# Nanobody mutations at the surface of a Dabb family protein

The target was a Dabb family protein from Bacillota.

Target sequence: MKIESEVTMTHIVFFKLKESTPENQDQLAAILNKMQGKIDLVHEMEVGKDFLHSDRSFDVALIVRLDKENLDAYQNNALHCACKKEFAPLVDYSKTVDFE

Starting nanobody, numbered sequentially along the chain: QVQLVESGGGSVQAGGSLRLSCAASGNTDSIFTMGWFRQGPGKEREGVASIDTVQDRTYYTDSVKGRFTISQDNAKNTIYLQMNSLKPEDTAMYFCAGSQDLDWRLTSESDYKYWGRGTQVTVSS

Computed backbone of the complex, before any changes:
Amino acid sequence: MKIESEVTMTHIVFFKLKESTPENQDQLAAILNKMQGKIDLVHEMEVGKDFLHSDRSFDVALIVRLDKENLDAYQNNALHCACKKEFAPLVDYSKTVDFE
Amino acid sequence: QVQLVESGGGSVQAGGSLRLSCAASGNTDSIFTMGWFRQGPGKEREGVASIDTVQDRTYYTDSVKGRFTISQDNAKNTIYLQMNSLKPEDTAMYFCAGSQDLDWRLTSESDYKYWGRGTQVTVSS
């Protein structure tokens, strides 16, 4: 029998800023990095700033690896929600993909 | 757990006004967009209006623009729908919905995770 709690997943978020400037990319990345190493259920976290700036580009990416069963707990985590409230004014929209 | 409770529905003659309320309780820190949907007799449920709970940005479907106003009171974890110039076509069960998504322009049911039970609005000619 396979237990779903043993399944690691990757949660990726691409952020599009209201104003796509290097300063705003830095600010968003800094807020996201407040979570680095602070959420016990997260195995790995990476924050990337886009350098290409093409018409197809997003501005910042967040990559999180965690057990699949913990996704809801991550979404509702107090630090995660606090960071999200803090960076929300910078963000126009975001898109996600979740895979095993 | 998140609970959404609508109120303020009722019957009104065409041209009249109603104000709906939706109170959110529970673990509401993860809700970044709230909205109103409606389902008329024999129709699919459709988006009506939505609001960004952090920045107060609003979005409306064309059929209600200029007549309906969505607003919020963050201190009460409550959103409102002021419905003016009501038409018989506005007759529907109205539902409050909440989303973790930052994009306030959410019109699809699949964008919303939390739902209320609905409040009936009936507009007679």

All structures and binding effects described here were predicted by computation, and none was measured in a laboratory.

## The CDR loops

The first mutant combined Phe32 to Trp in CDR1, Arg57 to Met in CDR2 and Tyr114 to Asp in CDR3, and was predicted to bind far worse than the starting design. Phe32 had rested against target Lys84 and Lys85, Arg57 had lain near the like-charged target Lys18, and Tyr114 had grazed target Asn76. No reliable complex emerged, and no single mutation could be blamed.

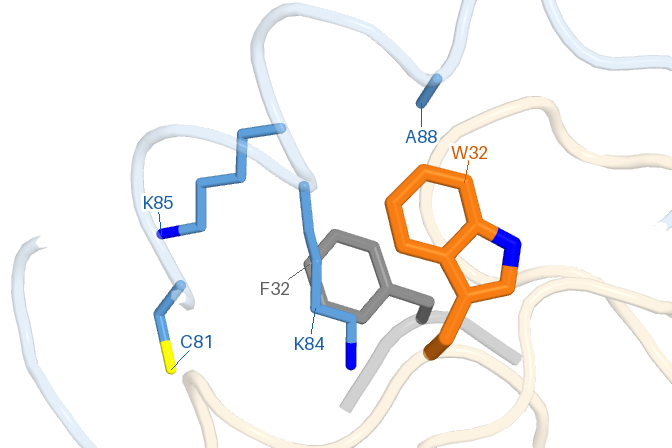
Phe32 to Trp near target Cys81, Lys84, Lys85 and Ala88, with the old side chain gray, the new one orange and target residues blue. Here and below, any dashes link polar atoms that lie close in one sampled model; the text goes by what most predictions agree on, which may be fewer bonds.

Asp101 to Ser in CDR3 was computed to be favorable, and this mutant became the current lead. The aspartate had made no stable contact, and the serine only brushed target Ser94. Removing an unpaired charge may have helped, but the contacts did not explain the gain.

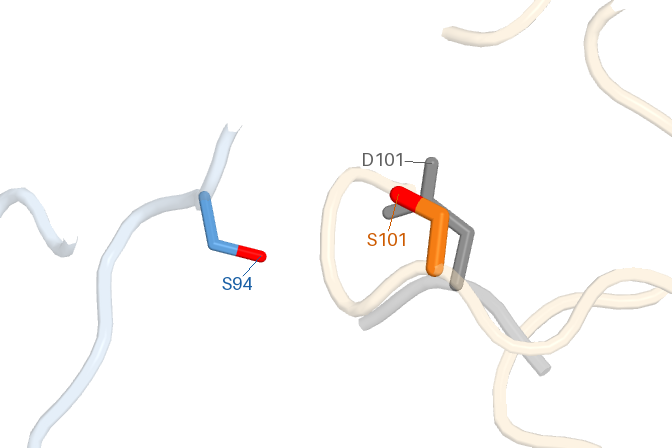
Asp101 to Ser beside target Ser94.

At the next CDR3 position, Leu102 to Ile was predicted to bind worse. Leucine had packed against target Phe15, Lys84, Phe87 and Val91, whereas isoleucine kept only Phe87 and Val91. Binder Arg57 also lost its hydrogen bond to the backbone of target Asp92. In this setting, the side chain that branches nearer the backbone apparently filled the nonpolar patch less well.

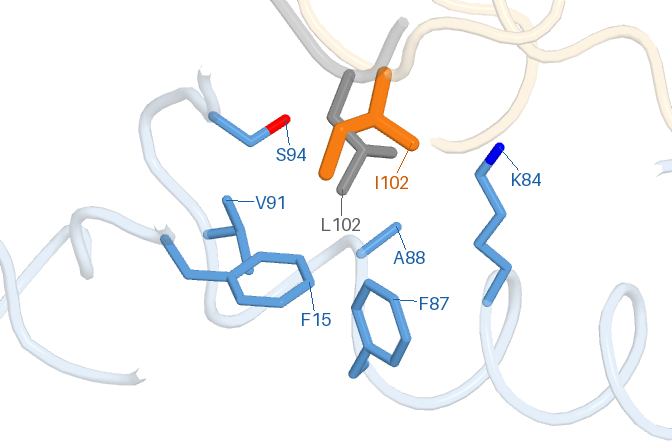
Leu102 to Ile among target Phe15, Lys84, Phe87 and Val91.

Phe32 to Tyr, Gln55 to Leu in CDR2 and Leu102 to Arg were together computed to be strongly unfavorable. The mutant could not be placed dependably on the target. It gave up the glutamine that had hydrogen-bonded to target Lys18 and the Ala88 backbone, and it put a charge where leucine had met nonpolar surface. Either could have contributed, as could the added hydroxyl at position 32.

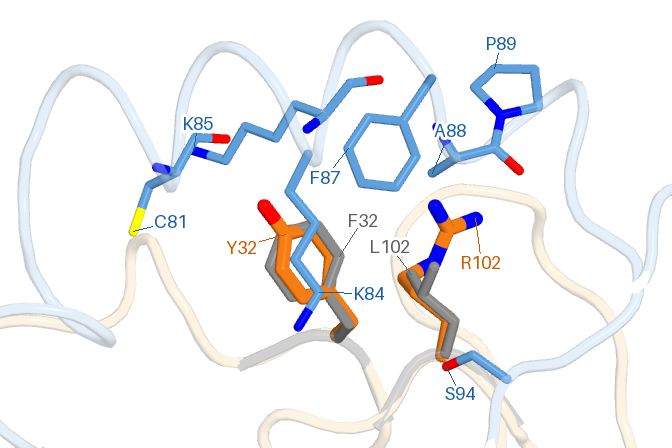
Leu102 to Arg and Phe32 to Tyr, laid onto the earlier design's pose near target Lys84, Lys85 and Phe87.

## The helical face and its neighboring residues

A mutant carrying Gln55 to Val and Asp56 to Gly in CDR2, with Gln100 to Tyr in CDR3, was predicted to bind better and became the current lead. Like the glutamine, Tyr100 packed against target Gln75 and hydrogen-bonded through its backbone to Lys84, but it added packing and hydrogen bonds with target Asp72 and Asn76. Val55 gave up the hydrogen bonds of Gln55 and lay against target Ala88 and Pro89, while position 56 remained out of steady contact. Elsewhere, Phe32 gained target Cys81 and Arg57 lost its bonds to target Asp92. This comparison alone could not divide the credit.

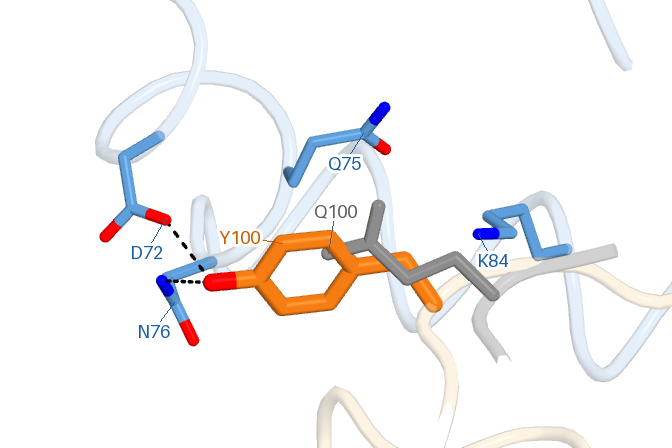
Gln100 to Tyr with target Asp72, Gln75, Asn76 and Lys84.

Shrinking the CDR1 side chain with Phe32 to Val was computed to be unfavorable. The ring had spanned target Cys81, Lys84 and Lys85, and valine reached only Lys84. A new salt bridge from binder Asp103 to target Lys95, among other shifts, did not compensate. A broad ring probably suited the cysteine and the hydrocarbon stems of the lysines.

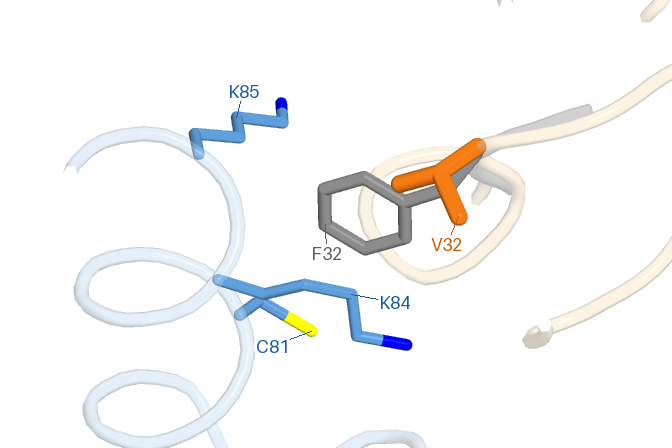
Phe32 to Val against target Cys81, Lys84 and Lys85.

The CDR3 combination of Tyr100 to Thr, Leu102 to Gln and Asp103 to Gln was predicted to bind much worse, and yielded no trustworthy complex. It removed the tyrosine's reach toward target Asp72 and Asn76 and made polar a residue that had packed against target Lys84, Phe87 and Ala88. Asp103 had made only glancing contacts. The separate effects were unresolved.

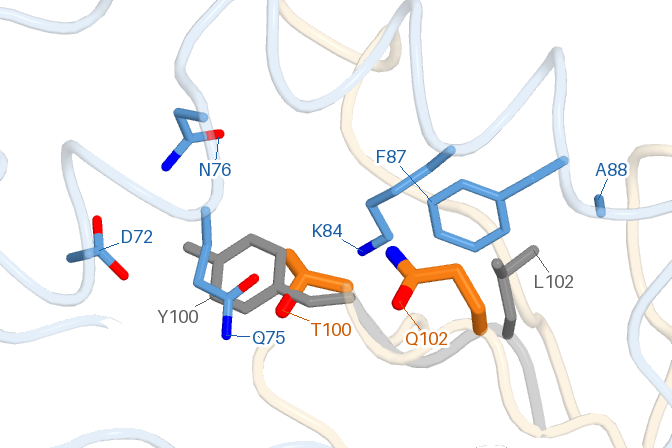
Tyr100 to Thr and Leu102 to Gln, laid onto the earlier design's pose near target Asp72, Asn76, Lys84 and Phe87.

Leu102 to Ile, now made in the lead containing Val55, Gly56 and Tyr100, was computed to be favorable and was carried forward. Isoleucine retained the leucine's contacts with target Lys84, Phe87 and Ala88 and added Val91. In CDR2, Val54 gained target Pro89 while Val55 lost Ala88. The same mutation had earlier reduced packing, which suggested that the better shape depended on how the surrounding loops sat.

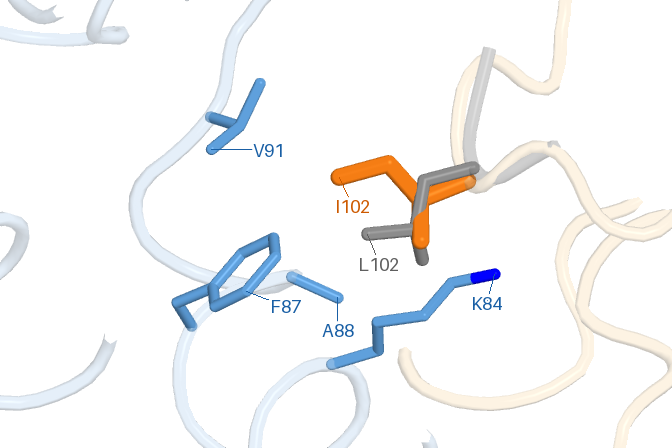
Leu102 to Ile among target Lys84, Phe87, Ala88 and Val91.

With Tyr100 to Arg, predicted binding was far worse than for the current lead. The tyrosine had hydrogen-bonded to target Asp72 and Asn76 and packed against Gln75. Arginine might in principle have paired with Asp72, but no credible bound arrangement was found, so its contacts could not be assessed.

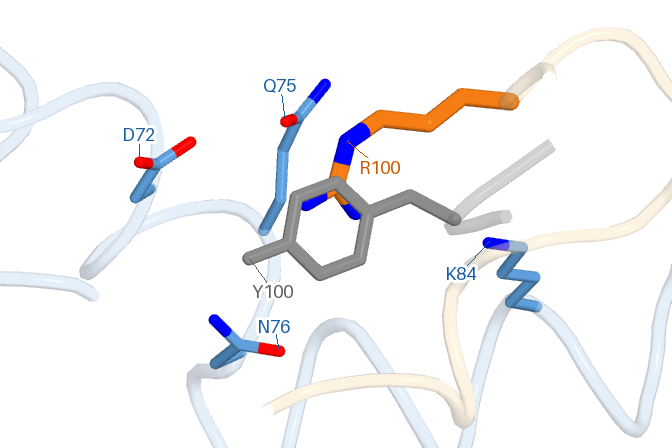
Tyr100 to Arg near target Asp72, Gln75, Asn76 and Lys84.

Restoring the starting residue with Tyr100 to Gln was computed to be highly unfavorable. Glutamine preserved the packing against target Gln75 and the backbone bond to Lys84, but lost the hydrogen bonds to Asp72 and Asn76. Binder Ile102 also slipped away from target Lys84. This reversal supported the tyrosine as an important part of the earlier combined gain.

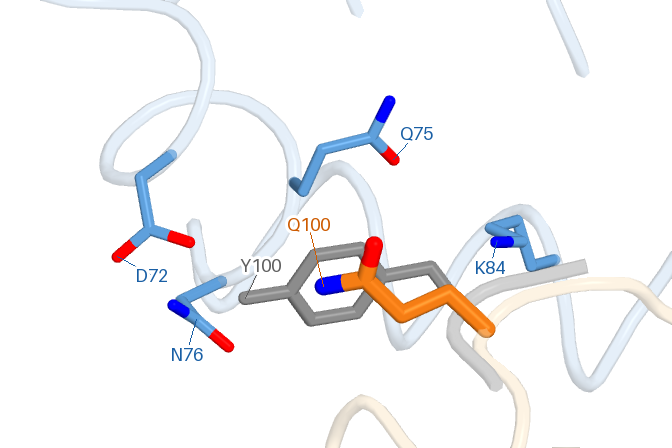
Tyr100 to Gln beside target Asp72, Gln75, Asn76 and Lys84.

## The center and margins of the interface

Asp29 to Glu in CDR1 left predicted binding essentially unchanged and was not adopted. Both acidic side chains only skimmed target Cys81 and Lys85, so the extra methylene brought no firmer contact.

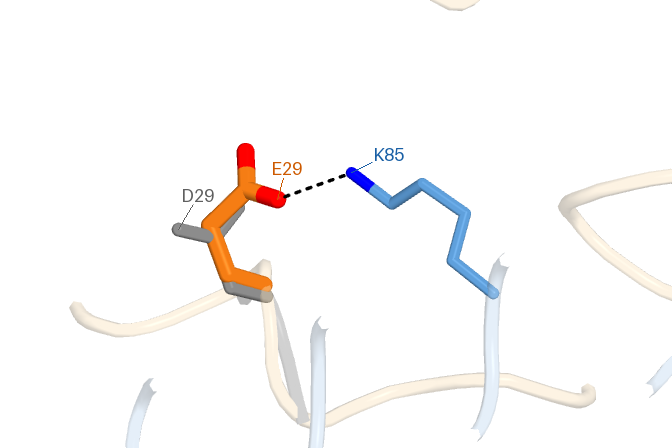
Asp29 to Glu near target Lys85.

The Tyr100 to Asn mutant was predicted to bind far worse. Asparagine still met target Gln75 and kept the backbone bond to Lys84, but did not bond to Asp72 or Asn76. As with glutamine, an amide apparently could not replace a hydroxyl held out on a rigid ring.

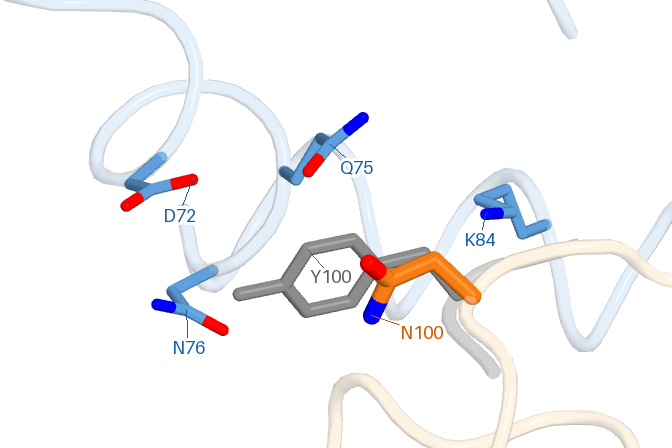
Tyr100 to Asn with target Asp72, Gln75, Asn76 and Lys84.

For Tyr114 to Phe in CDR3, the computed effect was neutral, and the current lead was retained. The tyrosine had only grazed target Asn76, and phenylalanine made no lasting contact. This hydroxyl therefore seemed dispensable.

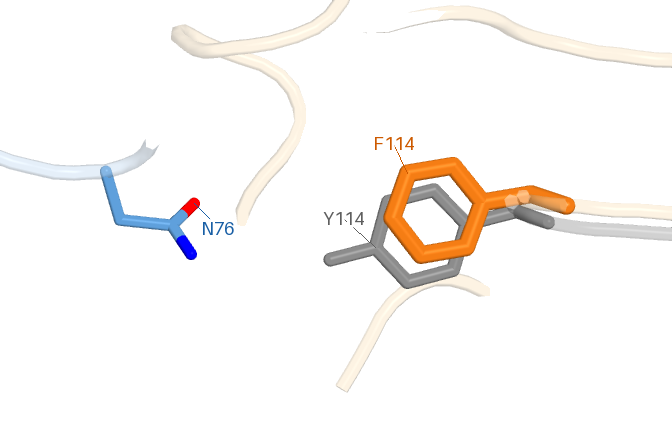
Tyr114 to Phe near target Asn76.

Ile102 to Asp was computed to be strongly unfavorable. Aspartate stayed against target Lys84 but lost Phe87, Ala88 and Val91, and binder Arg105 lost its hydrogen bond to the backbone of target Asp92. A short, charged side chain was probably a poor match for this nonpolar patch, even with a lysine nearby.

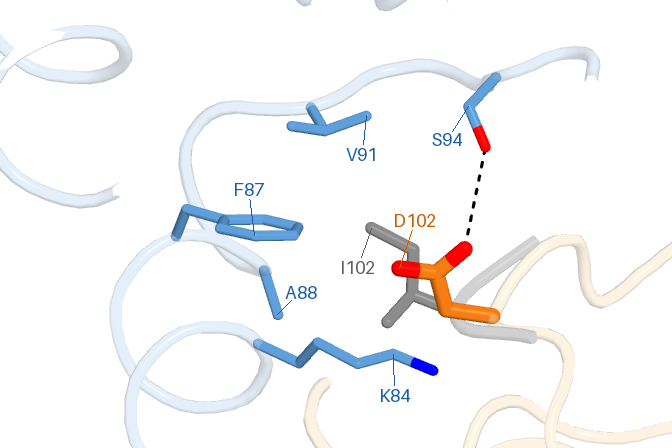
Ile102 to Asp among target Lys84, Phe87, Ala88 and Val91.

Much worse binding was also predicted for Tyr100 to Ser. Only the backbone bond to target Lys84 survived, while the contacts with Asp72, Gln75 and Asn76 disappeared. Serine offered a hydroxyl, but presumably on too short a side chain to reach the tyrosine's partners.

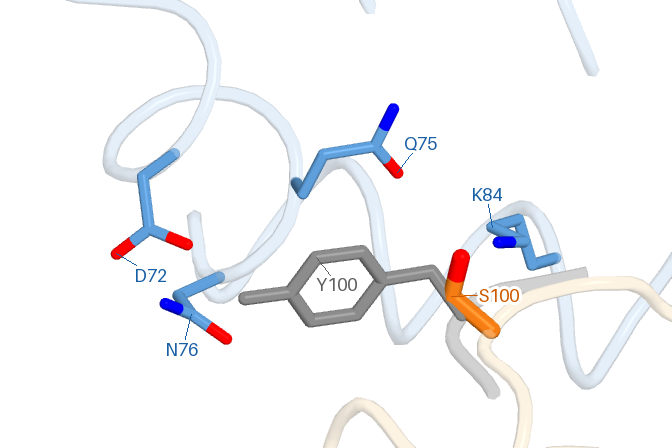
Tyr100 to Ser near target Asp72, Gln75, Asn76 and Lys84.

Arg105 to Lys in CDR3 was predicted to bind about as well as the current lead and was not kept. Arginine had formed a salt bridge with target Asp92 and a hydrogen bond to its backbone, whereas lysine held no steady contact. The contacts did not explain this tolerance, although an exposed ion pair often adds little because it competes with water.

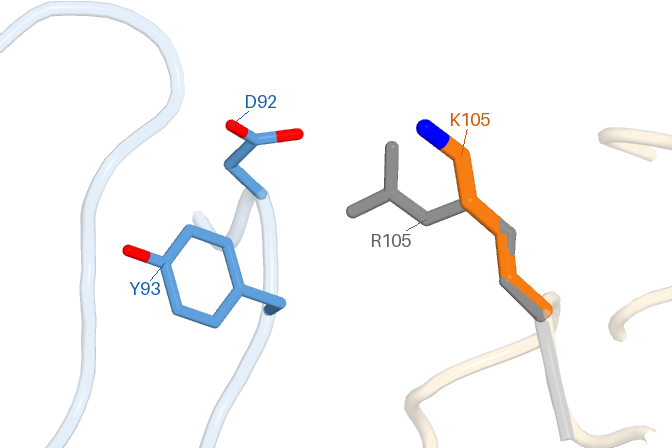
Arg105 to Lys beside target Asp92 and Tyr93.

Combining Tyr100 to Asn, Ile102 to Asp and Arg105 to Tyr was computed to be very unfavorable, and the binding mode became uncertain. The first two mutations had each been costly alone, removing hydrogen bonds and nonpolar packing respectively. The effect of placing tyrosine where arginine had paired with target Asp92 could not be separated from theirs.

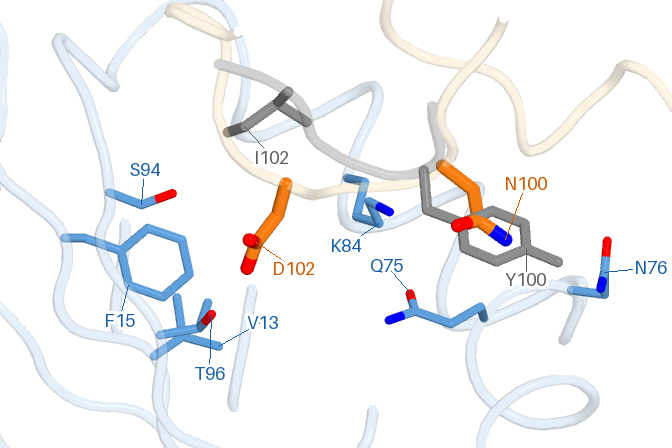
Ile102 to Asp and Tyr100 to Asn, laid onto the earlier design's pose near target Phe15, Gln75, Asn76 and Lys84.

A mutant with Phe32 to Ile, Val54 to Tyr and Tyr100 to His was predicted to bind far worse. Ile32 kept target Lys84 but lost Cys81 and Lys85, as valine had. Tyr54 kept target Lys85 and Ala88 but lost Pro89. His100 still packed against target Gln75, yet lacked the hydrogen bonds to Asp72 and Asn76. Contacts were lost at every mutated position, so the cost could not be assigned to one.

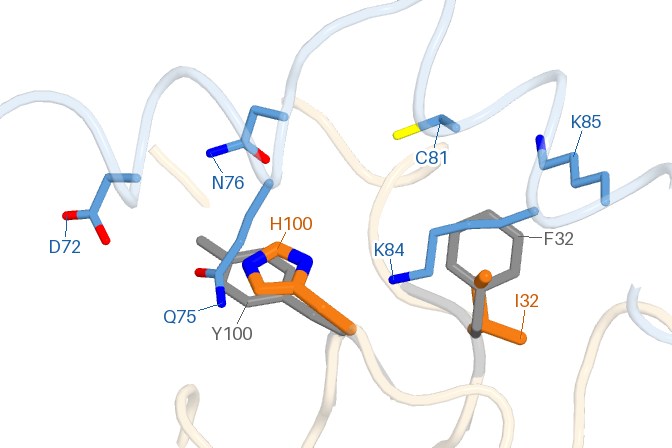
Tyr100 to His and Phe32 to Ile with target Asp72, Asn76, Cys81, Lys84 and Lys85.

## The whole interface

The best design carried Gln55 to Val, Asp56 to Gly, Gln100 to Tyr, Asp101 to Ser and Leu102 to Ile. It was predicted to bind far better than the starting nanobody, with a confidently modelled interface.

Final sequence: QVQLVESGGGSVQAGGSLRLSCAASGNTDSIFTMGWFRQGPGKEREGVASIDTVVGRTYYTDSVKGRFTISQDNAKNTIYLQMNSLKPEDTAMYFCAGSYSIDWRLTSESDYKYWGRGTQVTVSS

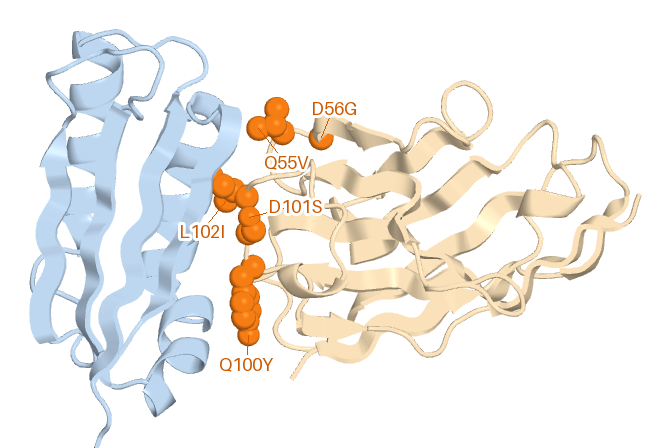
The whole final complex, with the target pale blue, the binder pale orange and side chains that differ from the start as orange spheres.

The predictions favored an interface carried by binder positions 100, 102 and 32. Position 100 called for tyrosine, whose ring and hydroxyl could pack against target Gln75 while bonding to Asp72 and Asn76. Position 102 called for a branched nonpolar side chain against target Lys84, Phe87, Ala88 and Val91, with the choice of isoleucine or leucine depending on the rest of the binder. At position 32, phenylalanine covered target Cys81, Lys84 and Lys85 better than valine did.

Serine was preferred to aspartate at 101. Valines at 54 and 55 lay against target Pro89, although neither was tested alone, and conservative changes at 29, 105 and 114 made little computed difference. The predictions argued against smaller polar residues or arginine at 100, a negative charge at 102, and a small aliphatic side chain in place of the ring at 32.